Mutating a helical minibinder against a Flavobacteriales T9SS sorting domain protein

The surface covered by the binder was a patch of strands and loops, with aromatic rings, prolines and cysteines set among polar and acidic side chains. It belonged to a T9SS type A sorting domain-containing protein from Flavobacteriales. All structures and binding outcomes described here were computed, not measured.

Target sequence: MRLLSALLLGLMPVLAFGQSHSIDEHELFMSGTVEDIDININTYYNAIDAVQVEWTIVEADIPEGWEFSFCFPNCHPIGVVEANAQFPAASEQYLNCHVYPNGIAGEGILRMQLTTNGAAQDTVTWHASIDAVSGIDHRLTAGIQAFPVPCVGQLQLEGIPAGATVVLQDHAGATVRKLRVTSAQRNVIDKLTPGAYILTTTLDGQIVDRRRILSL

Starting minibinder, 70 residues: MTKEEAIEIVEKEYKIFIKAMKKAGITGDSEIYDDFKDNGANIYLKLEKEGIDIKYRFLYNLFIEILQEL

Co-folded model of the target and the binder:
């Protein structure tokens, strides 16, 4: 009790000086379902002065089988729980936590401790909640996929229902490709010149998917 | 196909994507991954459907390794 009171009194004079950093949000909340591969939410670490930052994950109270990774601002592999970075003065640094539920519902927290310039300590906590039942409308037209985006001259199409018509239009609205899907085969659009396109899938006279495509 | 063959194909796809993003002037790691992650999730699900036992952890770490290498 008295040691905590002495520490609080010792900190009051320091609060009269400017800080070397700030963090926009110290508590973050994200949610998803067991069908999600990756859920994430970011905050920002603001370097006011030029700083050296050491960070470590001091708590990972999560369901067994969840995995996680961090971007600060560069993305680290899964398994990295500590690192350091240097940031220039007057810079804003992306700080993101990714959780990979691996089909496992539950709730948990991940807590990062940050030490700036060997002295100033701060903490960011991510709360994650994964439901067993999907509450998200995925447009039951289902696994219609177009990838990669951006593409390099070639676009793969999957999950297009048989009988659908796929139209690709350029930025001027001109149709540059049209195909009728007759089976569950993989469909490929190749030799796309660089540019932006709109991909429209129509089934039984109704648009069931529409997305932007970028060819580089 | 074998697991090793699938990884080789995925590695080629990841390199093509990352080089294209960097050529377009998009060089931030998190920005590149955020644009890719839906397609990366679909690659994982496709491999799973074909019976190829590769964990998402390995695909993610492979993507990050290539992203930082290039």
């Amino acid at each position: 009790m008295r040691l905590l009171s002495a520490l609080l009194l010792g900190l009051m004079p320091v609060l009269a000086f400017g800080q070397s950093h700030s963090i926009d949000e110290h508590e973050l909340f994200m949610s998803g379902t067991v069908e999600d591969i990756d859920i994430n939410i970011n905050t920002y670490y603001n370097a006011i002065d030029a700083v050296q930052v050491e960070w470590t994950i001091v708590e990972a109270d999560i369901p067994e089988g969840w995995e996680f990774s961090f971007c600060f601002p560069n993305c680290h592999p899964i398994g990295v729980v500590e690192a350091n970075a240097q940031f220039p003065a007057a810079s804003e640094q992306y700080l993101n936590c990714h959780v990979y539920p691996n089909g496992i519902a539950g709730e948990g927290i991940l807590r990062m401790q940050l030490t700036t310039n060997g002295a100033a300590q701060d903490t960011v906590t991510w709360h994650a909640s994964i439901d067993a039942v999907s509450g998200i409308d995925h447009r039951l037209t289902a696994g219609i996929q177009a990838f990669p985006v951006p593409c390099v001259g070639q676009l793969q199409l999957e999950g297009i229902p048989a009988g659908a018509t796929v139209v690709l239009q350029d930025h001027a609205g001109a149709t540059v490709r049209k195909l009728r899907v007759t089976s569950a085969q993989r469909n490929v659009i190749d030799k796309l010149t660089p540019g932006a396109y709109i991909l429209t899938t129509t089934l039984d006279g109704q648009i069931v998917d529409r997305r932007r495509i970028l060819s580089l | 196909m074998t697991k090793e063959e699938a990884i080789e194909i995925v590695e080629k796809e990841y390199k093509i994507f990352i080089k294209a993003m960097k050529k377009a002037g998009i060089t931030g790691d998190s920005e590149i991954y955020d644009d890719f992650k839906d397609n990366g999730a679909n690659i994982y699900l496709k491999l799973e459907k074909e019976g190829i036992d590769i964990k998402y952890r390995f695909l993610y770490n492979l993507f990050i390794e290539i992203l930082q290498e290039l």

In the starting model, binder helix 1 lay against target P150 and L216, helix 2 reached target I37, D38, N74 and Y94, and helix 3 covered target E67, S69 and the loop from C75 to I78. Each round mutated the baseline, meaning the best design so far. Residues below belong to the binder unless assigned to the target.

1. E31P with D34Y was far inferior to the starting design by the score. D34 had hydrogen-bonded to target Y94, whereas E31 had no regular partner, and the variant could not be placed reliably. Proline may have distorted helix 2, although its effect could not be separated from that of the tyrosine.

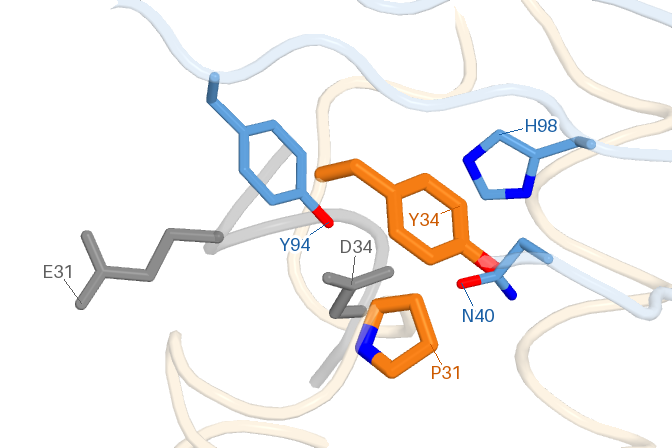
E31P and D34Y near target N40, Y94 and H98, with old side chains in gray, new ones in orange and target residues in blue. Each close-up shows one of several predicted models, with close polar atoms joined by dashes; a bond that most other predictions lack is treated as absent in the text.

2. Y33Q with N39Y left the score essentially unchanged, and the baseline stayed. Y33 had hydrogen-bonded to target D38 and rested against target H98, while Q33 lay against target C75. Position 39 traded packing with target F147 for a glancing contact with target V149. As the binder shifted, K37 reached target D38, perhaps offsetting contacts lost by S30, Y60 and Q68.

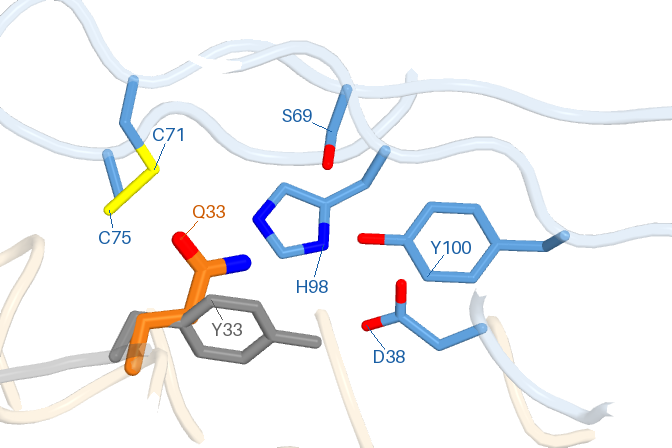
Y33Q with target D38, S69, C71, C75, H98 and Y100.

3. With D29M and R57I, the modelled interface deteriorated sharply. D29 had sat against target N74 and C75, and R57 had formed a salt bridge with target E67 while lying along target I78. No dependable pose emerged. Both mutations put hydrophobic groups beside polar partners, so either could have been responsible.

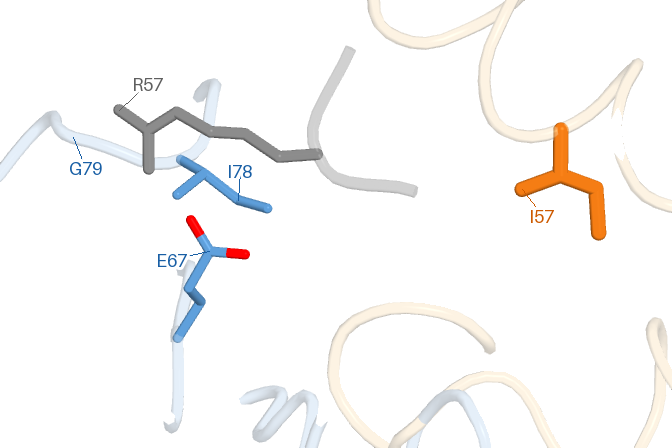
R57I beside target E67, I78 and G79.

4. Y60I plus N61Y scored far below the baseline and gave no trustworthy pose. Y60 had hydrogen-bonded to target S69 and the backbone of target H76, with its ring against target P77, I78 and Y100. N61 had bonded to the backbone of target I78. An isoleucine side chain cannot hydrogen-bond and tyrosine is much larger than asparagine, so the pair probably spoiled a close polar fit.

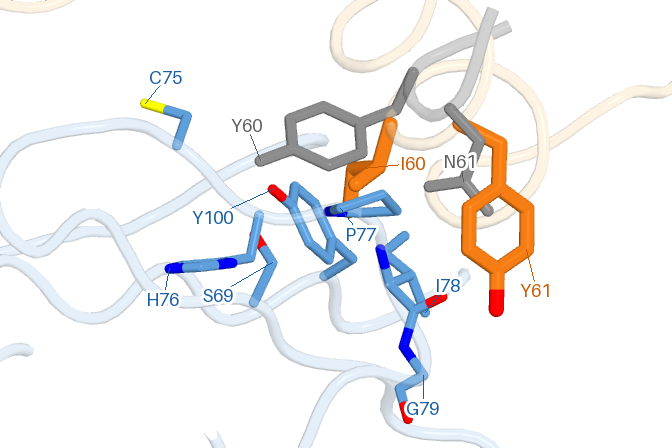
Y60I and N61Y among target S69, H76, P77, I78 and Y100.

5. A20S with Q68E was inferior by the score. S20 did not maintain alanine's contact with target L216, and E68 only grazed target C75, whose backbone had hydrogen-bonded to Q68. Glutamate lacks glutamine's amide donor, which may explain that loss. The binder also moved, separating F17 from target P150 and D29 from target C75.

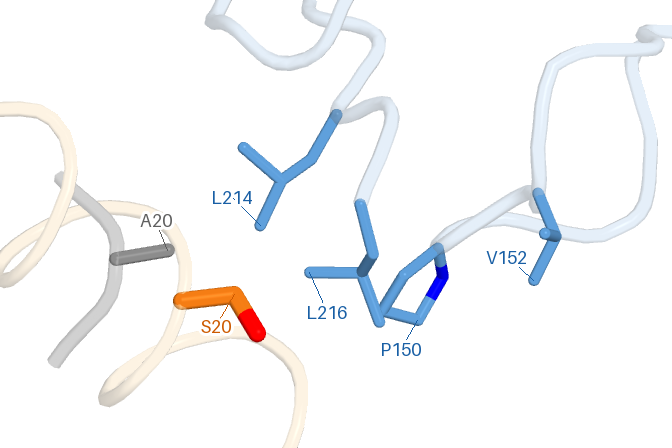
A20S near target P150, V152, L214 and L216.

6. D29E and D35L improved the modelled interface, and both entered the baseline. E29 stayed against target N74 and C75 and added a hydrogen bond to the latter's backbone, plausibly because the extra methylene extended its reach. D35 had only brushed target V149, and L35 had no consistent partner. The contacts pointed toward E29, but neither mutation was tested alone.

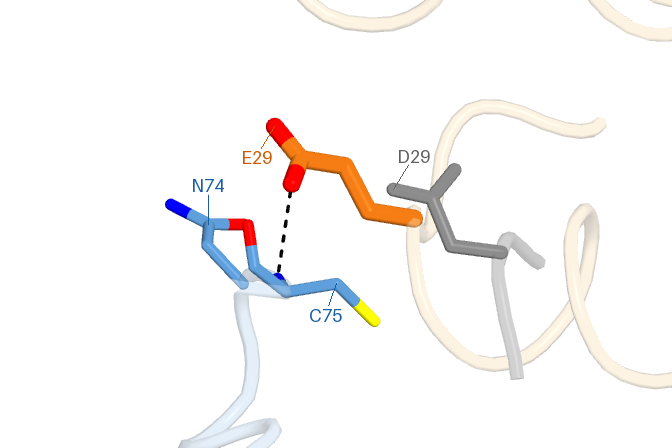
D29E beside target N74 and C75.

7. S30G alone was superior by the score and was carried forward. Serine had rested against target C71 and Y94, whereas glycine formed a backbone-to-backbone hydrogen bond with target P73. Removing the side chain probably let helix 2 approach this loop more closely. Elsewhere, K37 gained contact with target N40, and I64 left target P77.

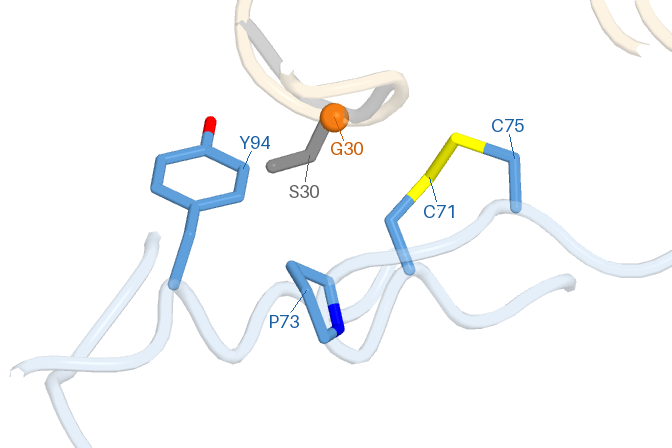
S30G with target C71, P73, C75 and Y94.

8. M21Y with N61I made the modelled interface deteriorate greatly, leaving the binder's placement uncertain. M21 had lain against target P150, and N61 had touched target P77 while bonding to the backbone of target I78. Isoleucine could not supply a side-chain hydrogen bond, and a rigid ring may have fitted poorly in place of flexible methionine.

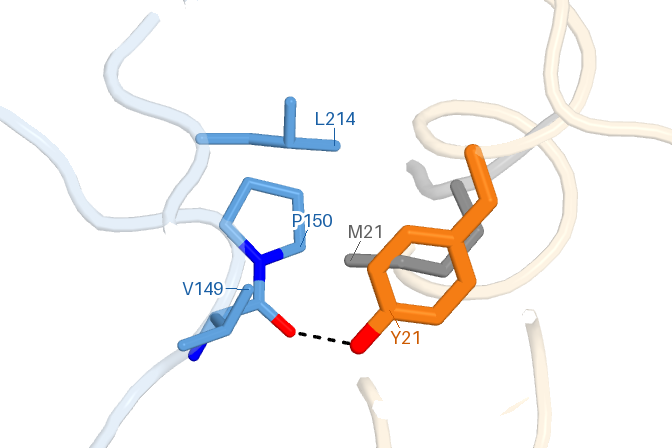
M21Y near target V149, P150 and L214.

9. G28S with D34Y proved superior by the score and became the baseline. S28 lightly touched target P73 and Y94, where glycine had made no lasting contact. D34, by now salt-bridged to target R212, gave way to a tyrosine lying against target N40. The ring's broad surface may have repaid the lost charge pair, though S28 could also have contributed. In hindsight, E31P was the likelier problem in round 1.

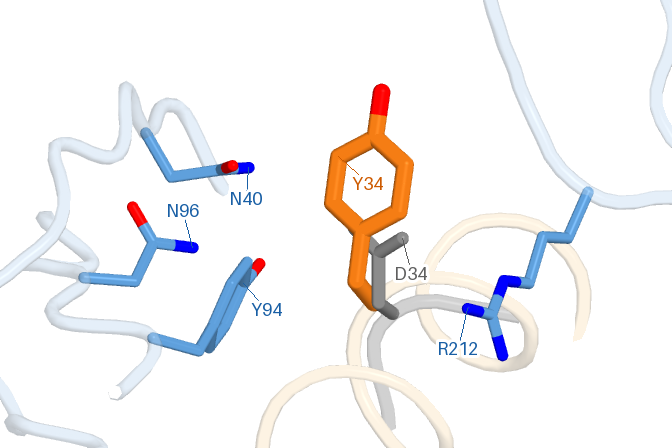
D34Y with target N40, Y94, N96 and R212.

10. The pairing of Y34V and R57I was far inferior by the score. It removed the ring against target N40 and the charge paired with target E67, and no reliable pose remained. The short, branched replacements probably could fill neither role.

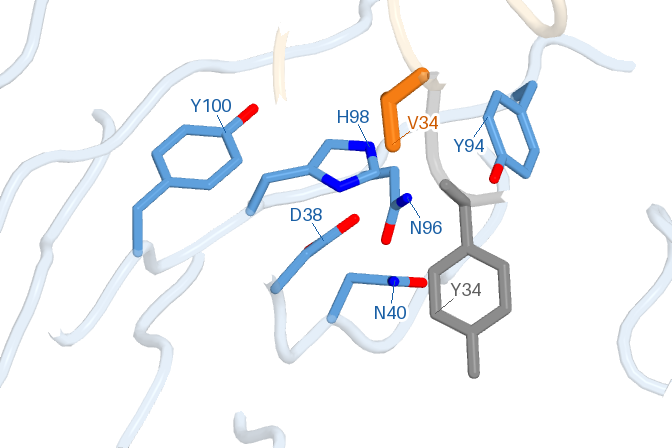
Y34V near target D38, N40, Y94, N96, H98 and Y100.

11. After I26Y and E29T, the modelled interface deteriorated severely. I26 had no stable partner, while E29 had engaged target N74 and the backbone of target C75. Threonine may have been too short to keep the backbone bond, but without a credible pose, a cost from the bulky loop tyrosine could not be excluded.

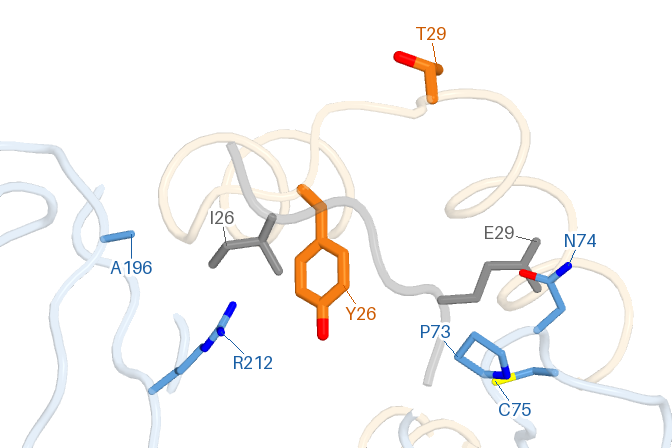
I26Y and E29T with target P73, N74, C75, A196 and R212.

12. I26D with Y56I fell far below the baseline by the score, with no well-defined placement. Y56 had spanned target I37 and Y100, a hydrophobic patch that isoleucine probably covered less well. The new charge at position 26 might also have disturbed the binder's loop.

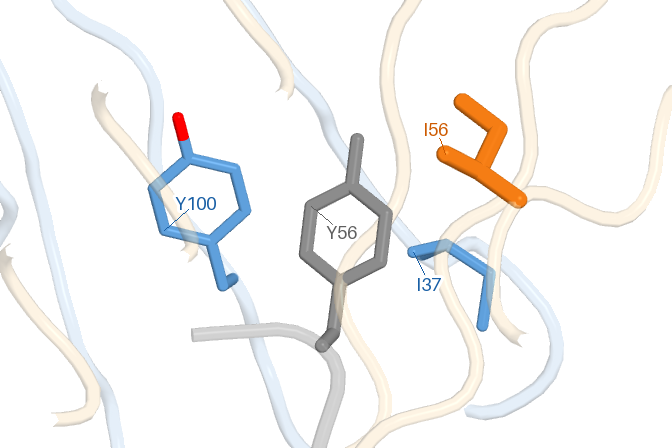
Y56I beside target I37 and Y100.

13. A24G and E29I together were greatly inferior by the score. A24 had made no persistent target contact, whereas E29 had hydrogen-bonded to the backbone of target C75. The pose was unresolved, possibly because isoleucine lacked a polar tip or because glycine loosened helix 1.

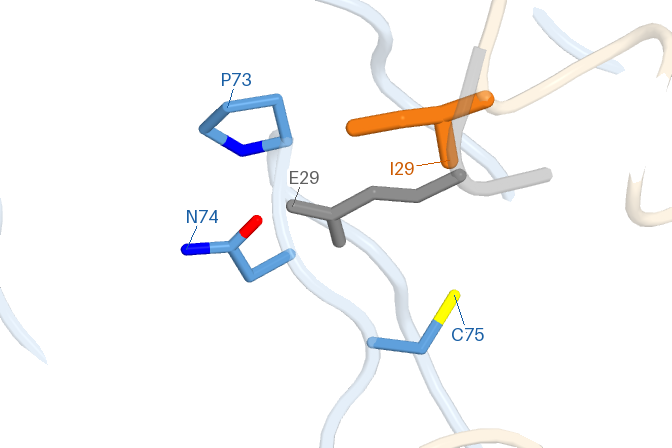
E29I beside target P73, N74 and C75.

14. G30V alone caused a large deterioration of the modelled interface. Valine pressed against target P73 and Y94, but the backbone bond to target P73 disappeared and the binder shifted. E29 lost its bond to target C75, and E31 lost its packing with target Y94 and its salt bridge with target R212. New contacts from Y33 to target C75 and from I64 to target P77 did not compensate. Since glycine outscored both serine and valine, this position apparently had little room for a side chain.

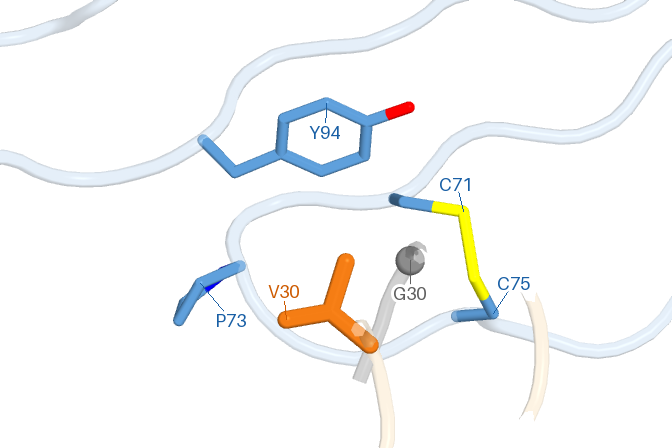
G30V with target C71, P73, C75 and Y94.

15. F17W with I64M was far inferior by the score and could not be positioned with confidence. F17 had rested on target P150, and I64 on target C75. Both replacements were still hydrophobic, suggesting that size or shape mattered at one or both sites.

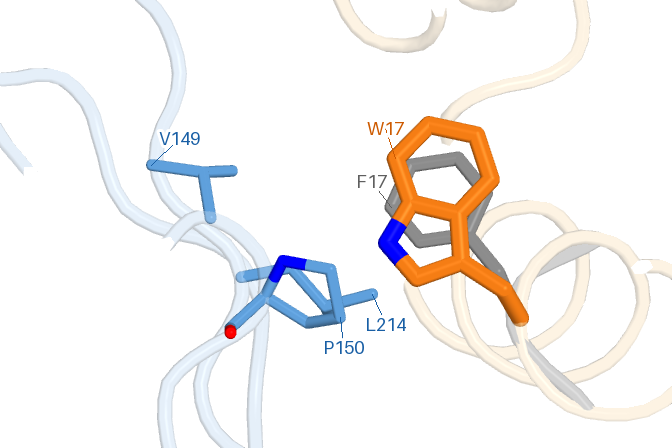
F17W near target V149, P150 and L214.

16. With R57F and I64Y, the modelled interface deteriorated steeply, and no convincing pose was found. Phenylalanine could not reproduce arginine's salt bridge with target E67. Tyrosine may also have crowded the spot where I64 had met target C75.

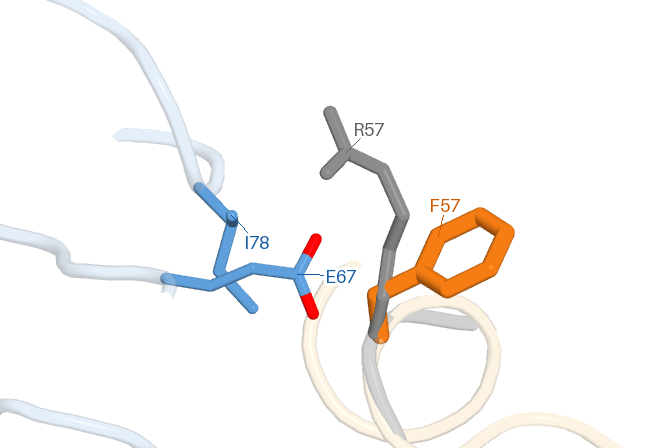
R57F beside target E67 and I78.

17. I26L with R57N scored far below the baseline. L26 reached target R212, but N57 kept neither of arginine's contacts with target E67 and I78. In the shifted pose, target R212 lost its salt bridge to E31 and its packing with L35. Either the release of helix 3 or the rearrangement around that target arginine could have been costly.

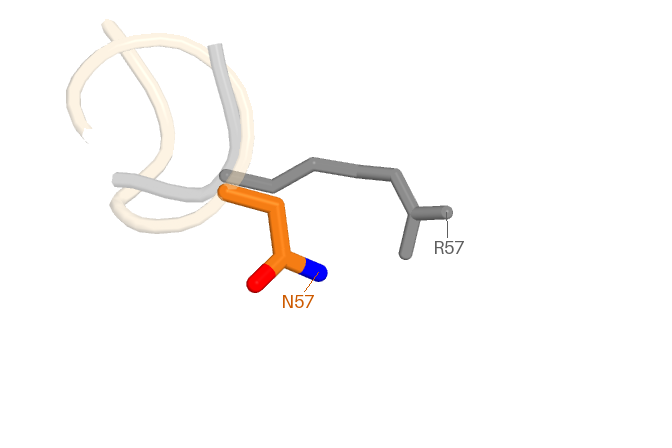
R57N, with no target residue near enough to be drawn.

18. F17I with E31D was far inferior by the score, and its pose was unreliable. F17 had covered target P150, while E31 had lain against target Y94 and paired with target R212. Aspartate preserved the charge but perhaps lacked the reach, and losing the aromatic ring may have mattered as much.

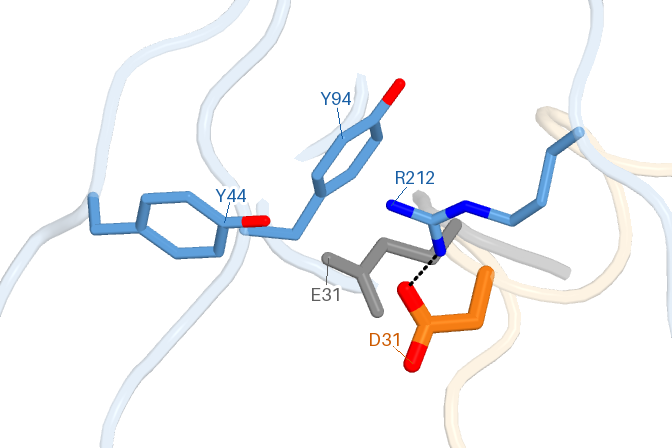
E31D with target Y44, Y94 and R212.

The best design was the baseline set in round 9, carrying G28S, D29E, S30G, D34Y and D35L. It was far superior to the start by the score, and its interface was predicted with confidence.

Final sequence: MTKEEAIEIVEKEYKIFIKAMKKAGITSEGEIYYLFKDNGANIYLKLEKEGIDIKYRFLYNLFIEILQEL

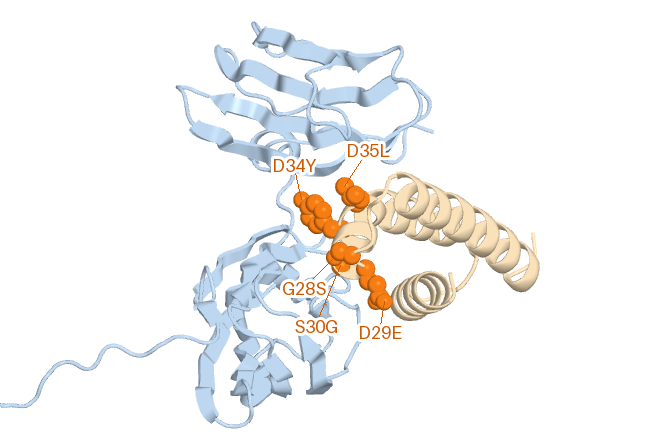
The final complex, with the target in pale blue, the binder in pale orange and side chains that differ from the start as orange spheres.

The predictions favored a binder that followed the target's P73 to I78 loop closely and hydrogen-bonded to its backbone, through glutamate at 29, glycine at 30, tyrosine at 60 and amides at 61 and 68. Around that loop, they favored long charged side chains, with E31 facing target R212 and R57 facing target E67. Tyrosines supplied broad packing: Y33 on target H98, Y34 on target N40, and Y44 and Y56 on target I37. Hydrophobic F17, M21 and I64 met target P150, L214 and C75, respectively.

The clearest thing to avoid was a side chain at position 30, the only site mutated on its own. Paired mutations argued, less directly, against replacing R57, removing the acid at 29, giving up the hydrogen bonds of helix 3, reshaping the hydrophobic contacts or putting proline in helix 2.